# Mutating a minibinder against an ArsR family regulator

The target is an ArsR family transcriptional regulator from Rhizobium.

Target sequence: MDSAIVIRTLAHPTRLNILKWLKDPERYFGPQEYPLEFGVCANQFQRDGMPQSTVSGHLKALTEAGLLSSKKVGQWRFYRRDEKAISSFIKQIATEI

Starting binder sequence: DPERQRKRNRLGNLFTIILARIAYAEPGVSGDMYDEELDEAIKKYGRISDEELAEAWREAAEIASEVL

Computed backbone of the complex, before any changes:
């Protein structure tokens, strides 16, 4: 994982909040057809009047940076934190200068 | 938790500072990263010293271990 790419990705307040929400999905998201442990459906991230296209852009960027993983079921996409990747990033920035 | 949210906000700002410094030093590498917010950050932070960059990086690493 390239730490500069992750830093570029996380220099967005909404993206840091998405990681926060996915850390405790039962607090921030409502019921869905699949358990929240499976992942949170993309349509549940619309908050504060944010358009779905903007939400999708953030989720795509976080996924491309390796911080989220996603699963597609039919037409729906579900997102989870990639905890190994996030932990690796934290370790990398702690040793890089 | 308001304290953790303040740390998340600080982390985002530290990442912006670090990114601005990198983008200023290596503009070709940052070509797809530019937007209005980054331009403002580069004006403000692009010329911070190597010591200031190292301190921002160290603080970001500490906060990231707490809030990510």
């Amino acid at each position: 994982m390239d730490s500069a790419i992750v830093i570029r990705t996380l220099a967005h307040p909404t993206r840091l909040n998405i990681l926060k929400w996915l850390k405790d999905p039962e607090r921030y998201f409502g019921p869905q057809e699949y358990p929240l442990e499976f992942g949170v459906c993309a349509n549940q991230f619309q908050r504060d009047g944010m358009p779905q296209s903007t939400v999708s852009g953030h989720l795509k960027a976080l996924t491309e940076a390796g911080l989220l993983s996603s699963k597609k079921v039919g037409q729906w996409r579900f997102y989870r934190r990639d905890e190994k990747a996030i932990s690796s990033f934290i370790k990398q920035i702690a040793t890089e200068i | 938790d308001p304290e953790r949210q303040r740390k998340r906000n600080r982390l985002g700002n530290l990442f912006t500072i670090i990114l601005a410094r990198i983008a200023y030093a290596e503009p070709g590498v940052s070509g797809d990263m530019y937007d209005e917010e980054l331009d403002e950050a580069i004006k403000k932070y692009g010329r911070i010293s190597d010591e200031e960059l190292a301190e921002a990086w160290r603080e970001a690493a500490e906060i990231a271990s707490e809030v990510l």

All structures and binding outcomes here are computed predictions, not measurements.

## Mutant 1: S65W

Problem: What is the predicted verdict on S65W, with the starting binder as the template?

Solution: Detrimental. Binder S65, in helix 3, only grazes target I90, and with tryptophan there the binder cannot be placed reliably. The large ring probably lacks room. The template, always the best design so far, stays unchanged.

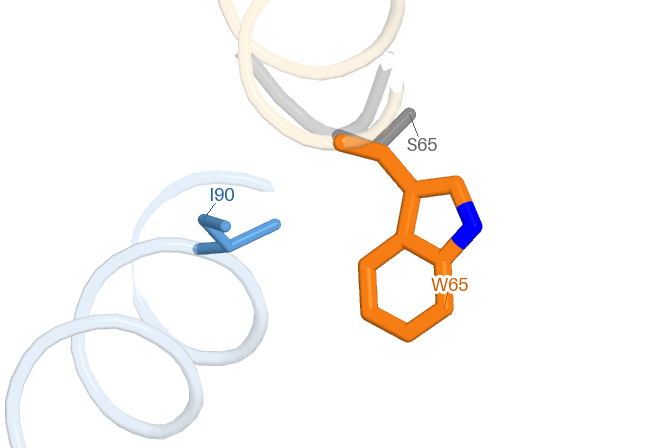
S65W beside target I90, with the old side chain in gray, the new one in orange and the target in blue. In every panel, a dashed line is a polar contact in that particular model; a bond that most other predictions lack is treated as absent in the text.

## Mutant 2: A64E

Problem: Is A64E predicted to give the target a stronger partner than the template?

Solution: No, a much weaker one. Binder A64, in helix 3, lightly touches target I90 and I93, whereas the mutant has no dependable binding position. Glutamate likely brings both excess bulk and an unpaired charge to these nonpolar residues.

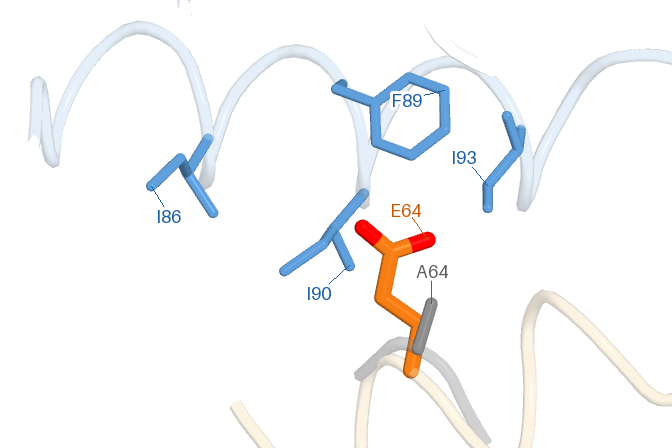
A64E, overlaid on the template's pose, with target I86, F89, I90 and I93.

## Mutant 3: T16L

Problem: What is the predicted impact of T16L on binding strength?

Solution: It decreases sharply. Binder T16, in helix 1, just reaches target A11. Leucine might seem a natural partner for alanine, yet the modeled complex becomes uncertain. Its shape may fit poorly, though so light a contact does not explain so large a loss.

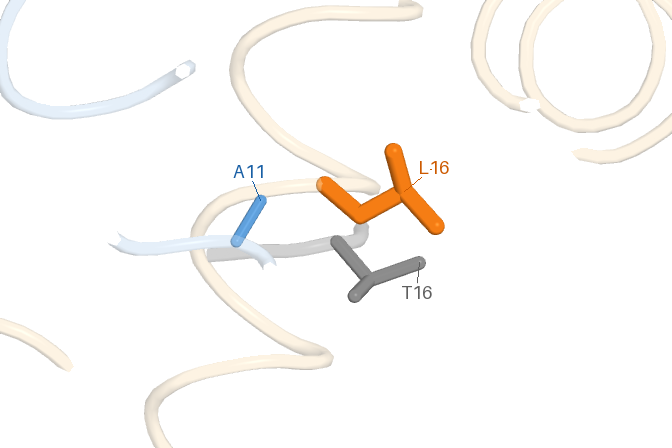
T16L next to target A11.

## Mutant 4: F15L

Problem: Up, down or flat: where does F15L take predicted binding?

Solution: Down. Binder F15, in helix 1, nestles among target I7, L10, A11 and F89, and no clear docking arrangement remains after the mutation. Leucine is still hydrophobic, but it probably cannot fill this patch as the broad aromatic ring does.

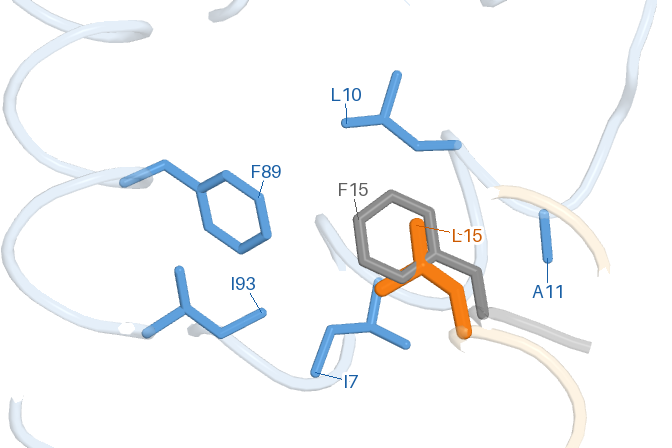
F15L among target I7, L10, A11, F89 and I93.

## Mutant 5: A61T

Problem: Is A61T a predicted upgrade over the template?

Solution: No, it is a sideways move. Binder A61, in helix 3, rests against target I93 and A94, and threonine keeps the same partners. The site appears to tolerate a slightly larger side chain without rewarding it. The template retains alanine.

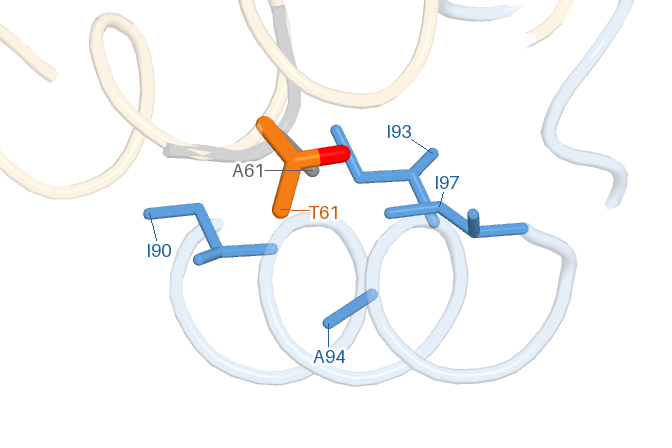
A61T with target I90, I93, A94 and I97.

## Mutant 6: A64Y

Problem: With A64Y, is the binder expected to hold the target more firmly?

Solution: No, far less firmly. Binder A64's light contact with target I90 and I93 gives way to an unresolved complex. Since uncharged tyrosine and charged glutamate both fare badly, limited space is the simplest shared explanation.

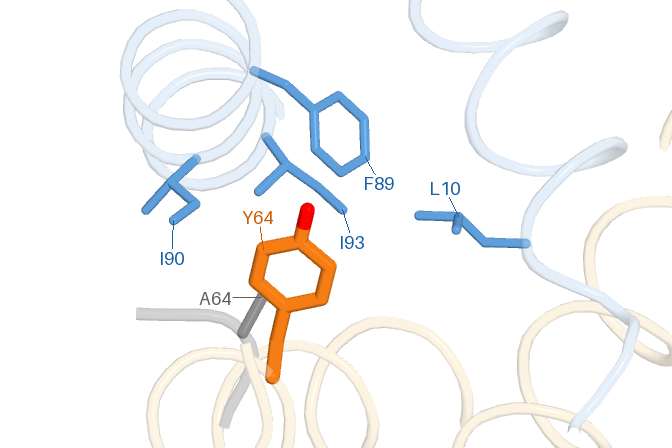
A64Y with target L10, F89, I90 and I93.

## Mutant 7: F15M

Problem: What is the computed verdict on F15M?

Solution: Strongly detrimental. Without its ring against target I7, L10, A11 and F89, the binder finds no convincing fit. Methionine is nonpolar but slim and flexible, which suggests, as leucine does, that this patch needs shape as well as hydrophobicity.

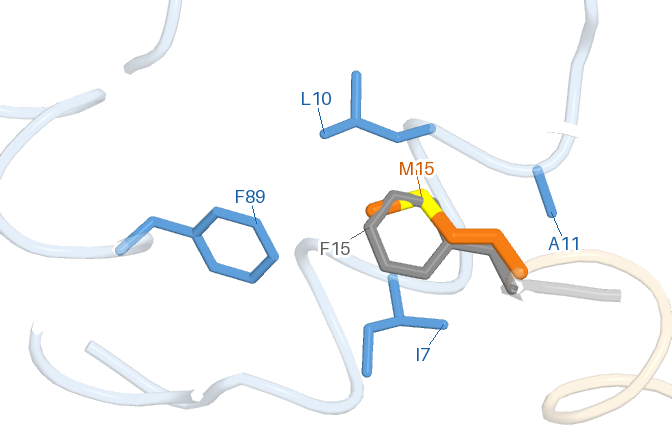
F15M among target I7, L10, A11 and F89.

## Mutant 8: G12F

Problem: Does G12F make a stronger predicted partner for the target?

Solution: Yes, a stronger one. Binder G12, in helix 1, hardly meets target L16, while phenylalanine lies against the target loop residues A11 and H12 and the adjoining P13. The ring probably buries more surface, and replacing glycine may also steady the helix. G12F joins the template.

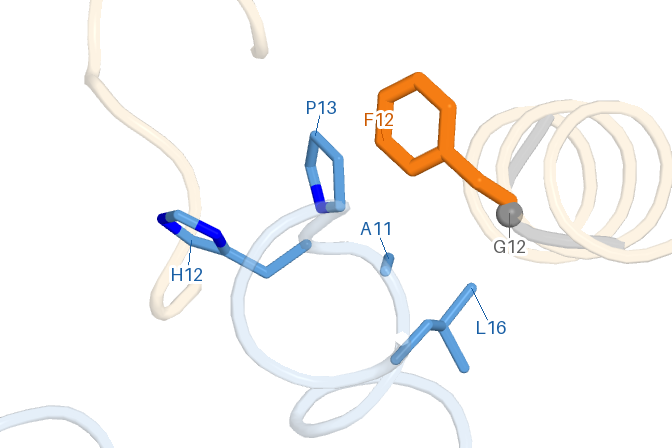
G12F with target A11, H12, P13 and L16.

## Mutant 9: R58N+E66R

Problem: How does R58N+E66R affect modeled binding strength?

Solution: It decreases greatly. In binder helix 3, R58 leans on target I97 and E66 skims target K23. The mutant's placement is unreliable. Asparagine may be too short to reach the isoleucine, and the new arginine may repel the lysine, but the two effects cannot be separated.

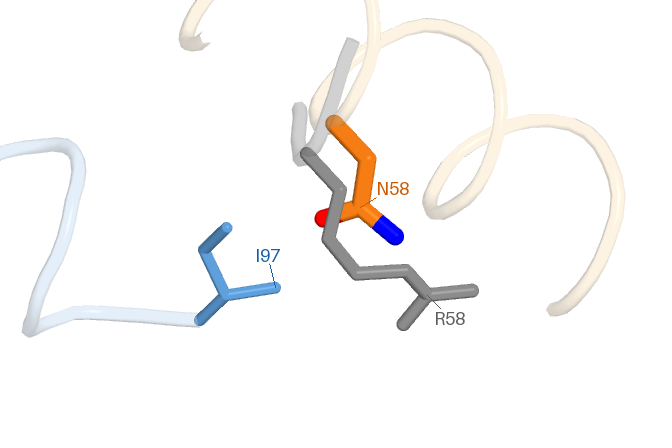
R58N, overlaid on the template's pose, beside target I97.

## Mutant 10: M33I+R58F

Problem: Is predicted binding up, down or flat with M33I+R58F?

Solution: Down. Binder loop residue M33 brushes target A11, and binder R58 rests on target I97. Neither replacement keeps a consistent contact. Long, flexible side chains may reach these spots more easily than branched or aromatic ones, although either mutation could cause the loss.

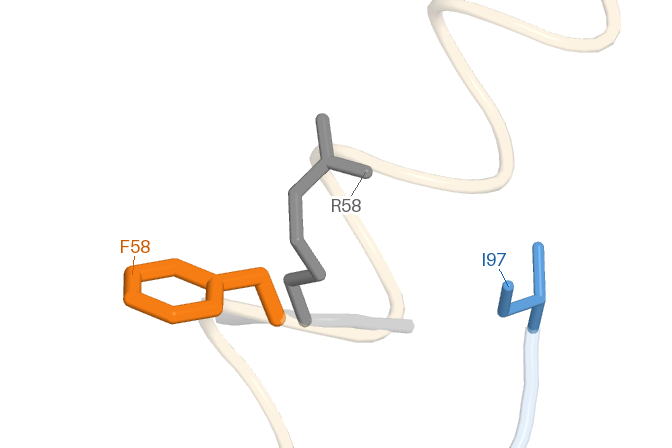
R58F beside target I97.

## Mutant 11: A54W

Problem: Is A54W expected to be an upgrade for binding?

Solution: No, it is a downgrade. Binder A54, in helix 3, makes marginal contact with target I97. Tryptophan packs against that residue, and binder L11 also gains contact with target L16. These additions do not explain the loss, a reminder that more contact need not mean a better design.

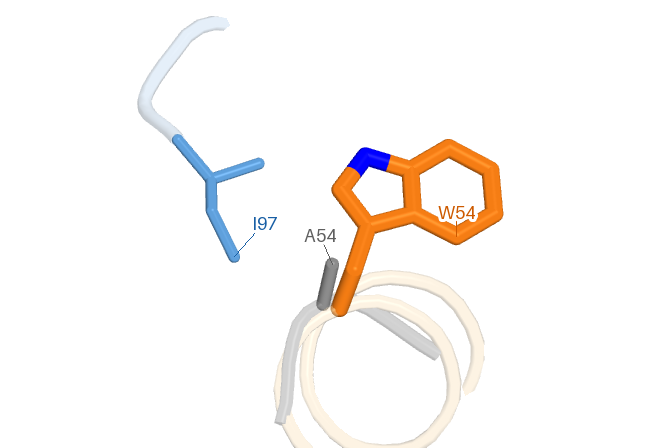
A54W beside target I97.

## Mutant 12: R8K+A61M

Problem: Would R8K+A61M give the binder a firmer predicted hold?

Solution: No, a far looser one. Binder R8, in helix 1, lies against target K20 despite their like charges, and binder A61 meets target I93 and A94. The mutant yields no trustworthy complex. Lysine preserves the charge, so crowding by methionine is a plausible cause, but neither mutation is tested alone.

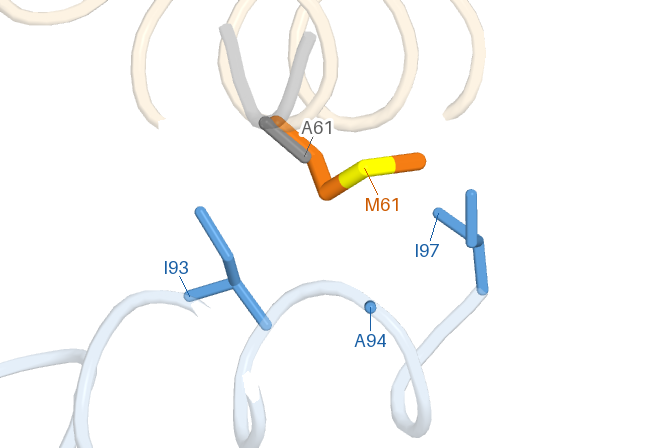
A61M with target I93, A94 and I97.

## Mutant 13: F15H

Problem: What verdict do the predictions give on F15H?

Solution: Highly detrimental. Binder F15's seat among target I7, L10, A11 and F89 again gives way to an ill-defined complex. Histidine has a ring, but a smaller, polar one that is probably costly to bury among nonpolar side chains.

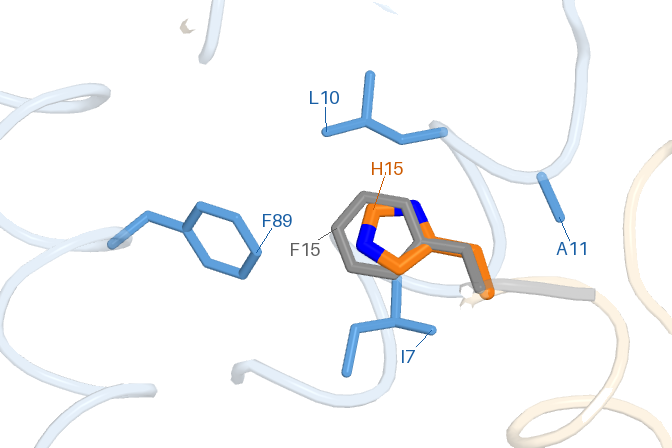
F15H among target I7, L10, A11 and F89.

## Mutant 14: D1Q+T16Y

Problem: Is the target expected to find a stronger partner in D1Q+T16Y?

Solution: No, a weaker one. Binder position 1 has no lasting target contact before or after. Binder Y16 presses on target A11, which threonine only grazes. Binder L19 gains contact with target I7, but binder I18 loses it, and binder W57 loses its hydrogen bond to the backbone of target I93. Tyrosine may be shifting the interface, though its effect is not isolated.

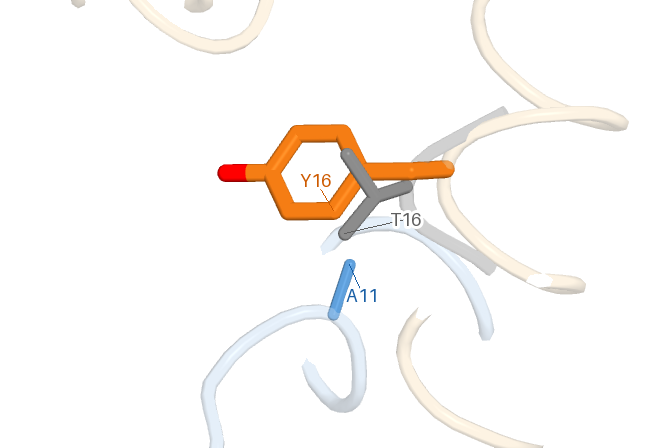
T16Y next to target A11.

## Mutant 15: S30F

Problem: What does S30F do to computed binding strength?

Solution: It increases greatly. Binder loop residue S30 makes a backbone hydrogen bond to target R8, whereas phenylalanine covers target A4, I5 and R8. Binder M33 now makes a backbone hydrogen bond to that arginine and packs against target I5, while binder L19 reaches target I7. The ring appears to anchor the loop on nonpolar surface. S30F joins G12F in the template.

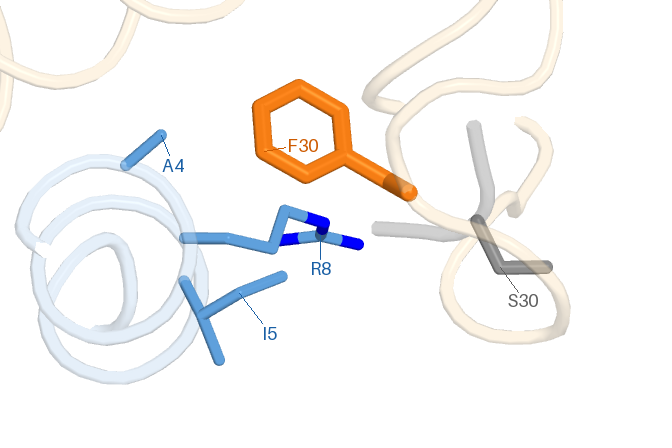
S30F with target A4, I5 and R8, the previous binder overlaid on the new pose.

## Mutant 16: F12A+L19A

Problem: Up, down or flat: how does modeled binding respond to F12A+L19A?

Solution: Up. Binder position 12 gives up target A11 and H12 but keeps P13, and position 19 gives up target I7 but keeps R8. Earlier in helix 1, binder Q5 and R8 gain hydrogen bonds to target N17, and binder R8 also meets target L16. Smaller side chains may let the helix settle more favorably, though the credit belongs to the pair. Both mutations enter the template.

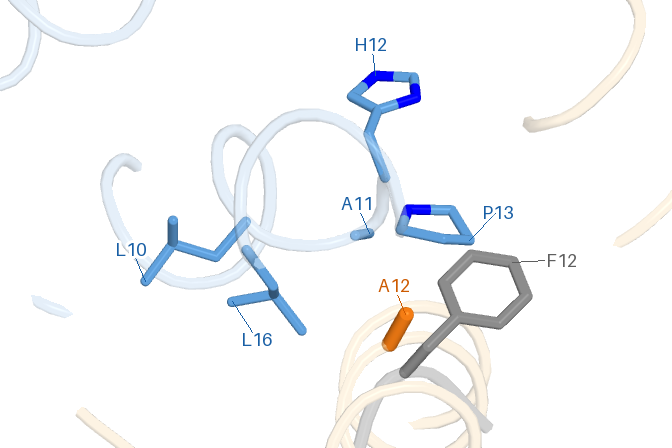
F12A with target L10, A11, H12, P13 and L16.

## Mutant 17: L68Y

Problem: Is L68Y an upgrade in predicted binding?

Solution: No, it is a downgrade. The binder's terminal L68 sits against target F89 and I90, with backbone hydrogen bonds to target K23 and R81. Tyrosine lies instead against target L16, L19 and K20, hydrogen bonding to the L16 backbone and keeping the K23 bond but not the R81 bond. Binder Q5 also loses its bond to target K20, and binder R8 its packing on target L16. The new contacts apparently fail to repay these losses, and the template keeps leucine.

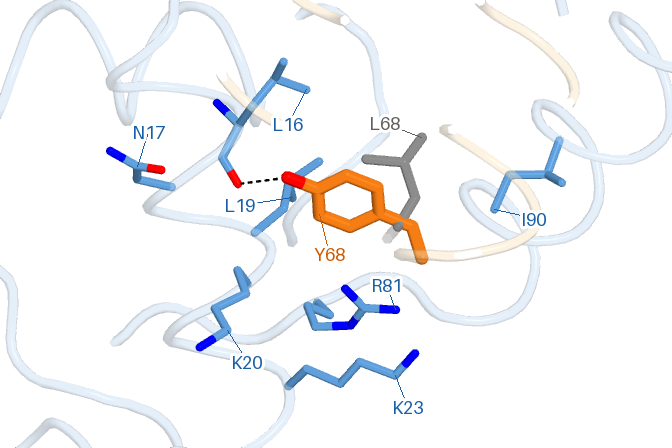
L68Y with target L16, N17, L19, K20, K23, R81 and I90.

## The best design

Mutant 16 ranks highest, with far better predicted binding than the starting binder. Its net changes are G12A+L19A+S30F.

Final binder sequence: DPERQRKRNRLANLFTIIAARIAYAEPGVFGDMYDEELDEAIKKYGRISDEELAEAWREAAEIASEVL

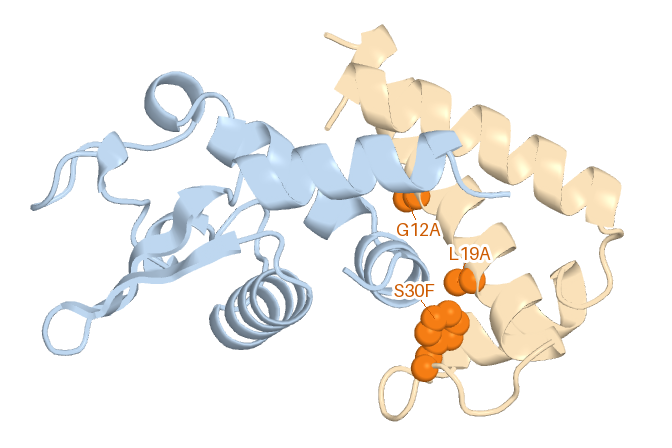
The whole final complex, with the target in pale blue, the binder in pale orange and the side chains that differ from the start as orange spheres.

## What this target wants from a binder

The predictions favor well-fitted hydrophobic anchors. Binder F15 sits among target I7, L10, A11, F89 and I93, and outperforms leucine, methionine and histidine. Binder F30, the source of the largest gain, covers target A4, I5 and R8. Binder L68 meets target F89 and I90 and is preferred to tyrosine. Binder W57, never varied, spans target I7, I93, E96 and I97.

Polar contacts surround these anchors in the final model. Binder Q5 and R8 hydrogen bond to target N17, binder D35 forms a salt bridge with target R8, and the binder's terminal backbone engages target K23 and R81.

Elsewhere on the binder's helices, the predictions favor small side chains: alanines together at 12 and 19, alanine at 54 and 64, alanine or threonine at 61, threonine at 16 and serine at 65. They disfavor the larger residues tried at 16, 54, 64 and 65, as well as both double mutants that replace binder R58. Added bulk pays off only at particular sites, so judge each large side chain by its effect on the whole modeled interface.